# Mutating a nanobody against a Streptomyces RidA family protein

The target is a RidA family protein from Streptomyces.

Target sequence: MTAEVRKVVTGAPWEDQFGYSRAVRLPNGLVLVSGCTSVVGGQIAGGGPYEQAMNSFNVAFGALKQLDMGPEHVVRTRMYITHARDVDEVGRAHKELFDSVRPAASMIIVSGFVDPSLVVEVEVEAFRGDAA

Starting nanobody, numbered sequentially along the chain: QVQLVESGGGLVQVGGSLRLSCVVSGSVSFGGIIGWYRQAPGKRREMVADIYYNGYPEYAGSVKGRFTISRDNAKKTSYLQMNNVKPEDTGVYYCRLLWGGSYWGQGTQVTVSS

Predicted structure:
Amino acid sequence: MTAEVRKVVTGAPWEDQFGYSRAVRLPNGLVLVSGCTSVVGGQIAGGGPYEQAMNSFNVAFGALKQLDMGPEHVVRTRMYITHARDVDEVGRAHKELFDSVRPAASMIIVSGFVDPSLVVEVEVEAFRGDAA
Amino acid sequence: QVQLVESGGGLVQVGGSLRLSCVVSGSVSFGGIIGWYRQAPGKRREMVADIYYNGYPEYAGSVKGRFTISRDNAKKTSYLQMNNVKPEDTGVYYCRLLWGGSYWGQGTQVTVSS
């Protein structure tokens, strides 16, 4: 039997309704963070693409913190945006947060999100080997 | 080069108030989570409060209702307002920024006296 998988749950209604976790840490130190948007504390924190990217990554950082991880352990980011013109603002937020880390990254244009006021969603994968 | 400098620590009477500040400087956007941790002698460092970029706060249960965290993104500063302090609030208070890494300040001593 392998060591236990650790999970982060926030109590958001969709976690129970659709059967998912905010983040999952595998025994080998891999962490997968579910898609994050500018929904912070259960409320849409508005703003433009830069602000939504910052808020979305902050949600991911909060999950990583609970799993004994930080931004320095991020190895993969995916940024989903609804408008191609927003690439520079979202890219600037990413550079500000990750320039010292330089994860593998993707920026992908999608048709939309569940709430039309959202223009950015991010996914984060992190890795940290065994730590004391 | 990210630097966090705490200030505002000192001696405070039980039931009193104290305001801590953390100024962040260097090559930093201040876009991450900033928070406050504390360490009493002989104990592990514990989270006191965190505040997200958009201003959403989280608190340890032991300080909820008594402490208020805030941030001024333009000044790259976080504040911890400590009200109705108790002897168990004594310790060294550290600010922490989760940004392009995990960064800590040097700490400021808070001592609650009867």

Every structure and outcome here is a computed prediction, untested by experiment.

## 1. G31F

Problem: What happens when G31F puts an aromatic ring into the nanobody's CDR1?

Solution: The variant ranks far lower than the starting design, which remains the reference. Gly31 hydrogen-bonds through its backbone to target Asn58, but with phenylalanine the nanobody cannot be placed reliably. The ring may be too bulky for so close an approach.

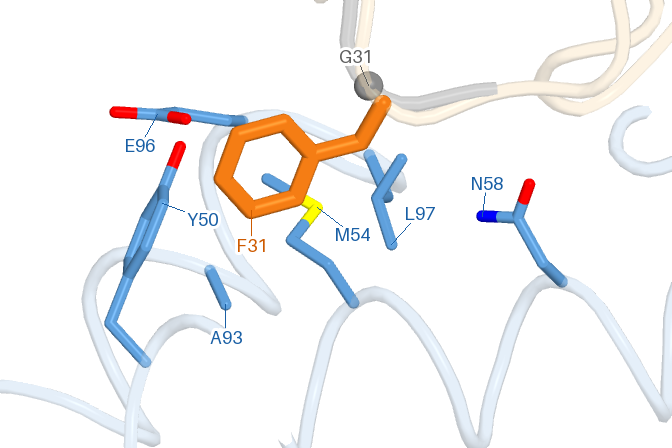
G31F is overlaid on the reference pose, with the old residue gray, the new one orange, and target residues including Met54, Asn58 and Leu97 blue. Each close-up shows one of several predicted models, with close polar atoms joined by dashes; the text goes by what most predictions agree on, which may be fewer bonds.

## 2. N54A

Problem: How does N54A, trading an amide for a methyl group in CDR2, fare?

Solution: It is predicted to stabilize the complex greatly and becomes the reference. Asn54 rested against target Val40 and Ala45, whereas Ala54 only grazes these and Asn55. Added contact cannot explain the gain; perhaps a polar amide was costly beside two nonpolar side chains.

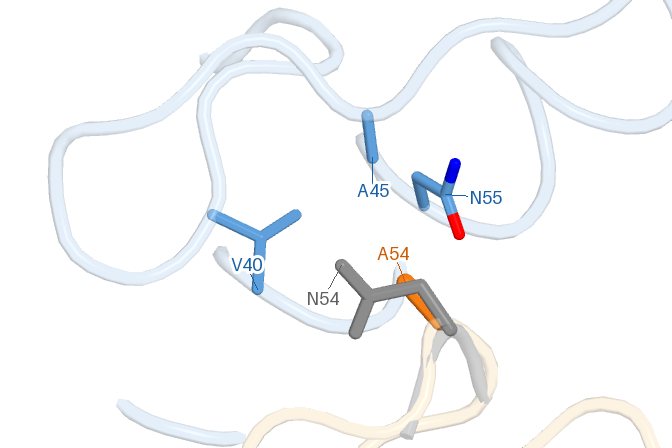
N54A is shown with target Val40, Ala45 and Asn55.

## 3. A54Y

Problem: What if A54Y places tyrosine at the same position?

Solution: The design ranks far lower, so alanine stays. Its light touch on target Val40 and Ala45 gives way to an uncertain binding mode. Since alanine outranks both asparagine and tyrosine, small size seems to matter here.

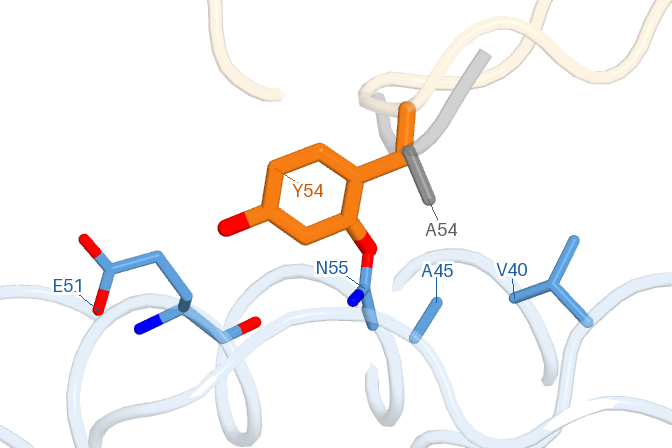
A54Y appears with target Val40, Ala45, Glu51 and Asn55.

## 4. Y53L and L98V

Problem: What follows from pairing Y53L in CDR2 with L98V in CDR3?

Solution: The pair is predicted to destabilize the complex strongly and is dropped. In the reference, Tyr53 lies against target Met54 and bonds through its backbone to Asn58, while binder Leu98 meets target Lys65 and Pro71. No dependable pose emerges for the variant. Smaller side chains may leave gaps, but either mutation could be responsible.

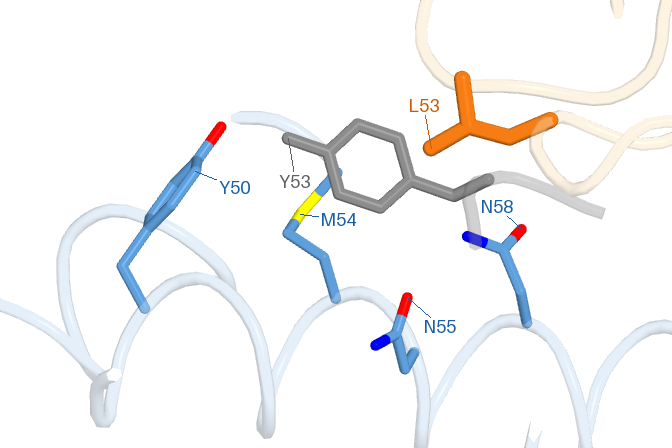
Y53L is drawn with target Tyr50, Met54, Asn55 and Asn58.

## 5. S29D

Problem: How does the complex respond when S29D adds a negative charge to CDR1?

Solution: This variant ranks far below the reference and is discarded. Ser29 hydrogen-bonds to target Glu96; with aspartate, the arrangement is unresolved. Repulsion between neighboring carboxylates is a plausible cause.

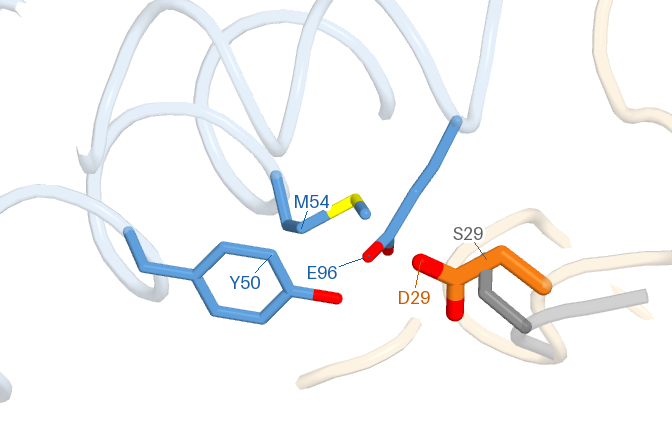
S29D is overlaid on the reference pose near target Tyr50, Met54 and Glu96.

## 6. G32D and G100K

Problem: What do G32D in CDR1 and G100K in CDR3 do together?

Solution: A large destabilization is predicted, and neither is kept. Binder Gly32 brushes target Asn58 and Leu97, and the backbone of binder Gly100 hydrogen-bonds to target Leu97 and Ser100. The variant has no trustworthy pose. Burying either new charge could be costly, though their effects cannot be separated.

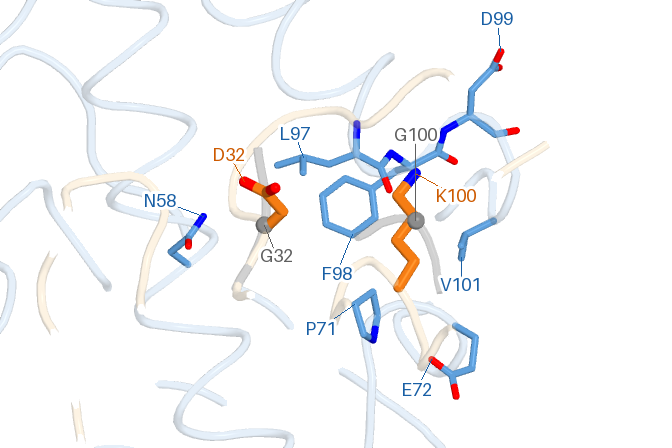
G32D and G100K are overlaid on the reference pose near target Asn58, Glu72, Leu97 and Asp99.

## 7. S29I and Y56S

Problem: Where does a variant with S29I in CDR1 and Y56S in CDR2 rank?

Solution: It ranks far lower, leaving the reference unchanged. Binder Ser29 bonded to target Glu96 and binder Tyr56 covered target Val40 and Gly41, but the new contacts are too uncertain to read. Losing the ring's broad surface may hurt, as may isoleucine's bulk.

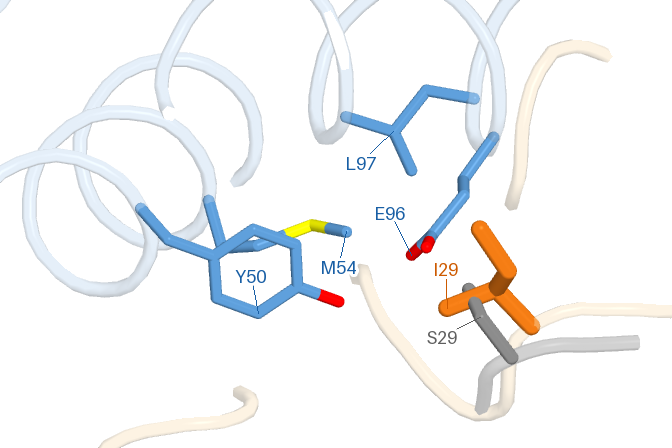
S29I is overlaid on the reference pose beside target Tyr50, Met54, Glu96 and Leu97.

## 8. I33Y and Y53F

Problem: What is the effect of I33Y in CDR1 combined with Y53F in CDR2?

Solution: Together they are predicted to destabilize the complex severely, and both are set aside. Ile33 sits against target Asn58 and Phe61, and binder Tyr53 against target Met54; the variant finds no clear placement. Phenylalanine preserves the ring at 53, so crowding at 33 seems likelier, though this is unproven.

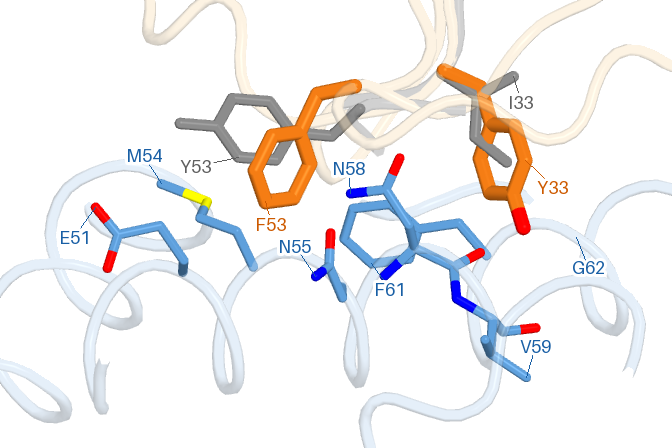
I33Y and Y53F are overlaid on the reference pose near target Met54, Asn58 and Phe61.

## 9. I33Q

Problem: What happens when I33Q alone makes this CDR1 position polar?

Solution: The ranking falls sharply, so Ile33 stays. Its packing against target Asn58 and Phe61 is replaced by a poorly defined interface. A branched hydrocarbon probably suits the phenyl ring better than an amide that needs hydrogen-bond partners.

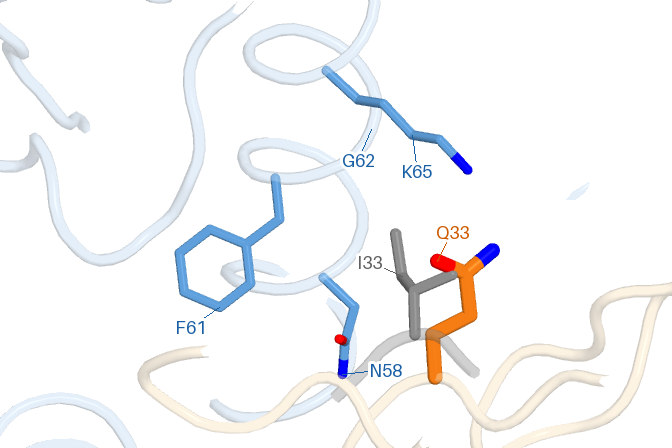
I33Q is shown with target Asn58, Phe61, Gly62 and Lys65.

## 10. S29V and S102R

Problem: How do S29V in CDR1 and S102R in CDR3 fare as a pair?

Solution: They are predicted to stabilize the complex, and both enter the reference. Val29 still touches target Glu96 but loses serine's hydrogen bond.

Binder Ser102 hydrogen-bonded only to target Glu72. Arginine keeps the backbone bond, forms salt bridges with target Asp68 and Glu72, bonds to the Asp68 backbone and lies along Met69 and Gly70. A long, positive side chain appears to suit this acidic patch despite nearby target Arg128, although this variant alone cannot assign credit.

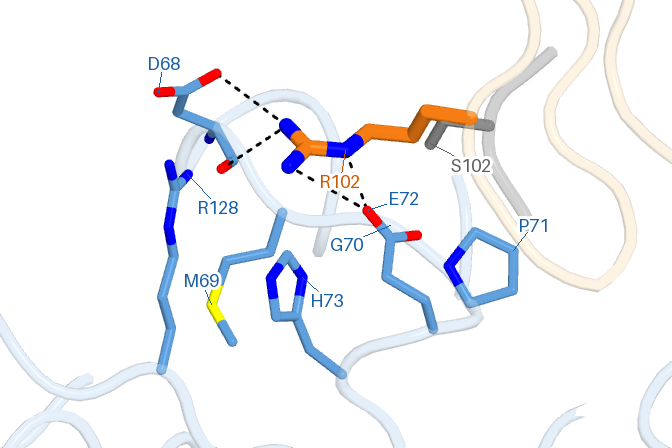
S102R appears with target Asp68, Met69, Gly70, Glu72 and Arg128.

## 11. Y52T and R102Y

Problem: What results from Y52T in CDR2 together with R102Y in CDR3?

Solution: The variant ranks far lower and is not carried forward. Binder Tyr52 lay against target Val40 and Asn58, while binder Arg102 bridged target Asp68 and Glu72. The new pose is unreliable, but threonine offers less surface and tyrosine lacks the positive charge, so both could contribute.

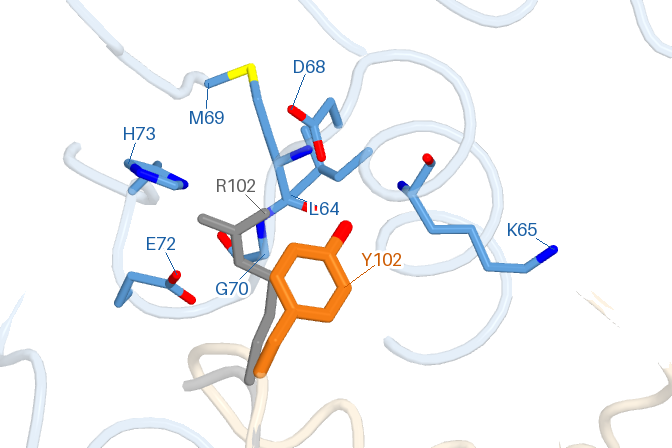
R102Y is overlaid on the reference pose near target Lys65, Asp68 and Glu72.

## 12. R102S

Problem: What if R102S restores serine while Val29 remains?

Solution: The reversal is predicted to destabilize the complex greatly, so Arg102 is retained. Serine hydrogen-bonds to target Glu72, but arginine's salt bridges and packing vanish. Elsewhere, binder Glu58 loses its salt bridge to target Lys65. This comparison isolates position 102 and suggests that arginine, rather than valine, drove the gain in variant 10.

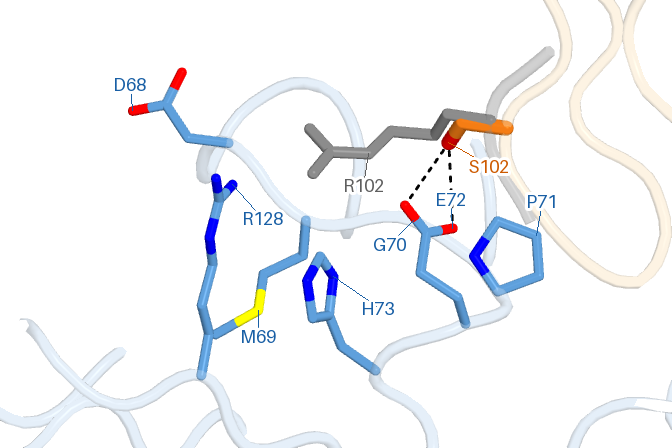
R102S is drawn with target Asp68, Gly70, Glu72 and Arg128.

## 13. G100Q

Problem: How does G100Q, adding a neutral polar side chain to CDR3, compare?

Solution: It ranks higher and becomes the reference. Gly100 offered only backbone bonds to target Leu97 and Ser100. Glutamine keeps the Leu97 bond, hydrogen-bonds to target Ser100 and the backbones of Glu96 and Ser100, and nestles along Leu97 through Ser100. Binder Tyr52 also gains contact with target Gly62. The amide probably helps by reaching polar groups that glycine cannot.

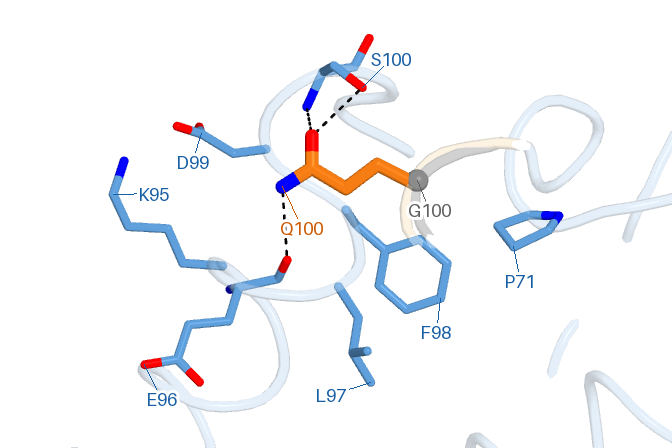
G100Q is shown with target Glu96, Leu97, Phe98, Asp99 and Ser100.

## 14. D50N

Problem: What does D50N, exchanging an acid for its amide in CDR2, do?

Solution: Strong destabilization is predicted, and Asp50 stays. Aspartate forms a salt bridge with target Lys65, whereas the asparagine variant cannot be positioned with confidence. The two residues are nearly the same shape, which points to charge as the important feature.

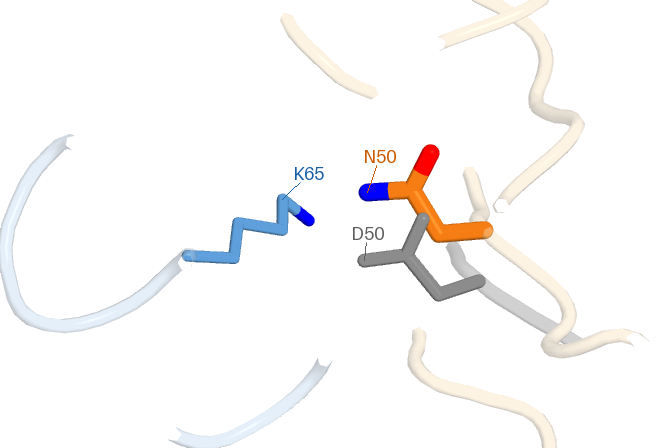
D50N appears with target Lys65.

## 15. Y52R

Problem: Where does Y52R, bringing arginine into CDR2, leave the design?

Solution: It ranks far lower, so tyrosine is kept. The Tyr52 ring fits against target Val40, Asn58 and Gly62, while arginine yields no convincing pose. It may pack less well and bring positive charge too near target Lys65.

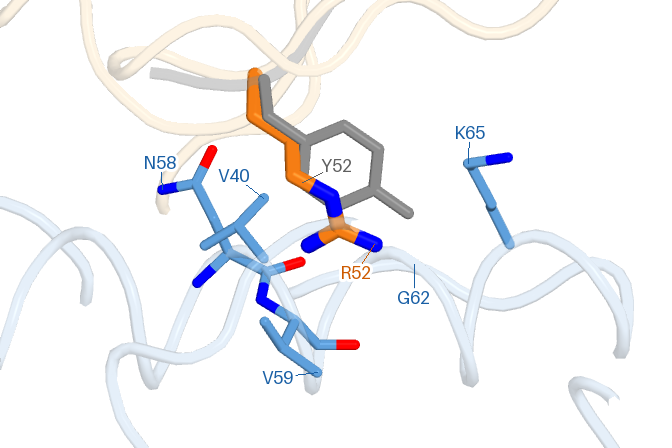
Y52R is overlaid on the reference pose beside target Val40, Asn58, Gly62 and Lys65.

## 16. G31S

Problem: What happens when G31S introduces serine into CDR1?

Solution: The variant ranks about level with the reference, which keeps Gly31. Serine preserves the backbone bond to target Asn58 and adds contact with Met54, while binder Tyr52 loses touch with target Gly62. Position 31 apparently has room for a small side chain, though not for phenylalanine.

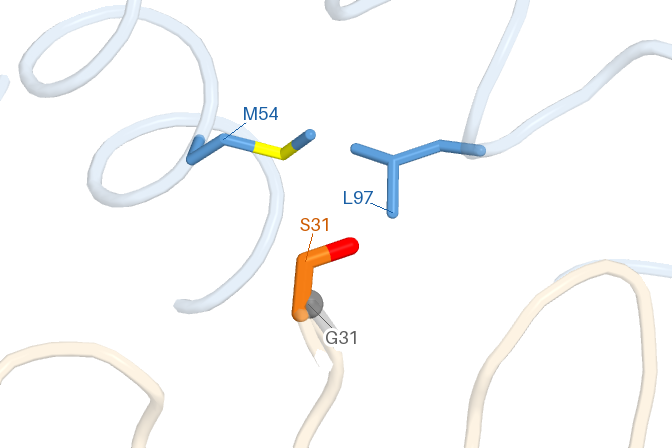
G31S is drawn with target Met54 and Leu97.

## What this target wants from a binder

The best design is variant 13, carrying S29V, N54A, G100Q and S102R. It ranks far higher than the start, and its interface is confidently predicted.

Final sequence: QVQLVESGGGLVQVGGSLRLSCVVSGSVVFGGIIGWYRQAPGKRREMVADIYYAGYPEYAGSVKGRFTISRDNAKKTSYLQMNNVKPEDTGVYYCRLLWQGRYWGQGTQVTVSS

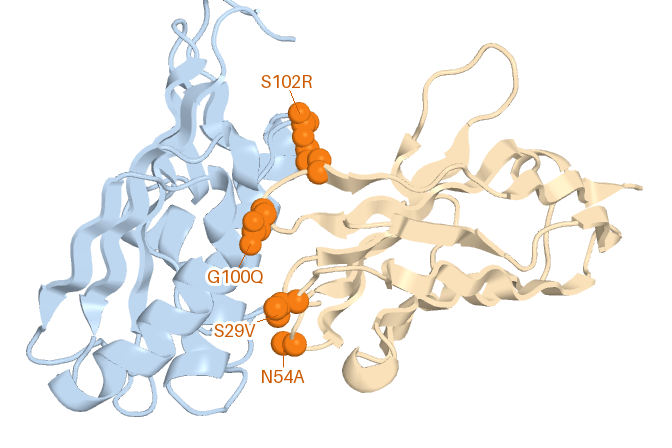
The final complex shows the target in pale blue, the binder in pale orange and the side chains that differ from the start as orange spheres.

The predictions favor complementary charges: binder Asp50 and Glu58 against target Lys65, and binder Arg102 against target Asp68 and Glu72. They also favor glutamine at binder position 100, hydrogen-bonding to the target around Glu96 and Ser100.

Modelled packing comes from binder Ile33 against target Phe61, binder Tyr52, Tyr53 and Tyr56 over the target surface containing Val40 and Met54, and binder Leu98 and Trp99 against target Pro71 and Leu97, respectively. Single mutations support a hydrophobic residue at 33 and an aromatic one at 52; the others were never varied alone.

Small residues are favored at binder positions 31 (glycine or serine, with the backbone bonded to target Asn58) and 54 (alanine). The predictions argue against large rings at either site, an acid at 29, glutamine at 33, arginine at 52, and removing the charge at 50 or 102.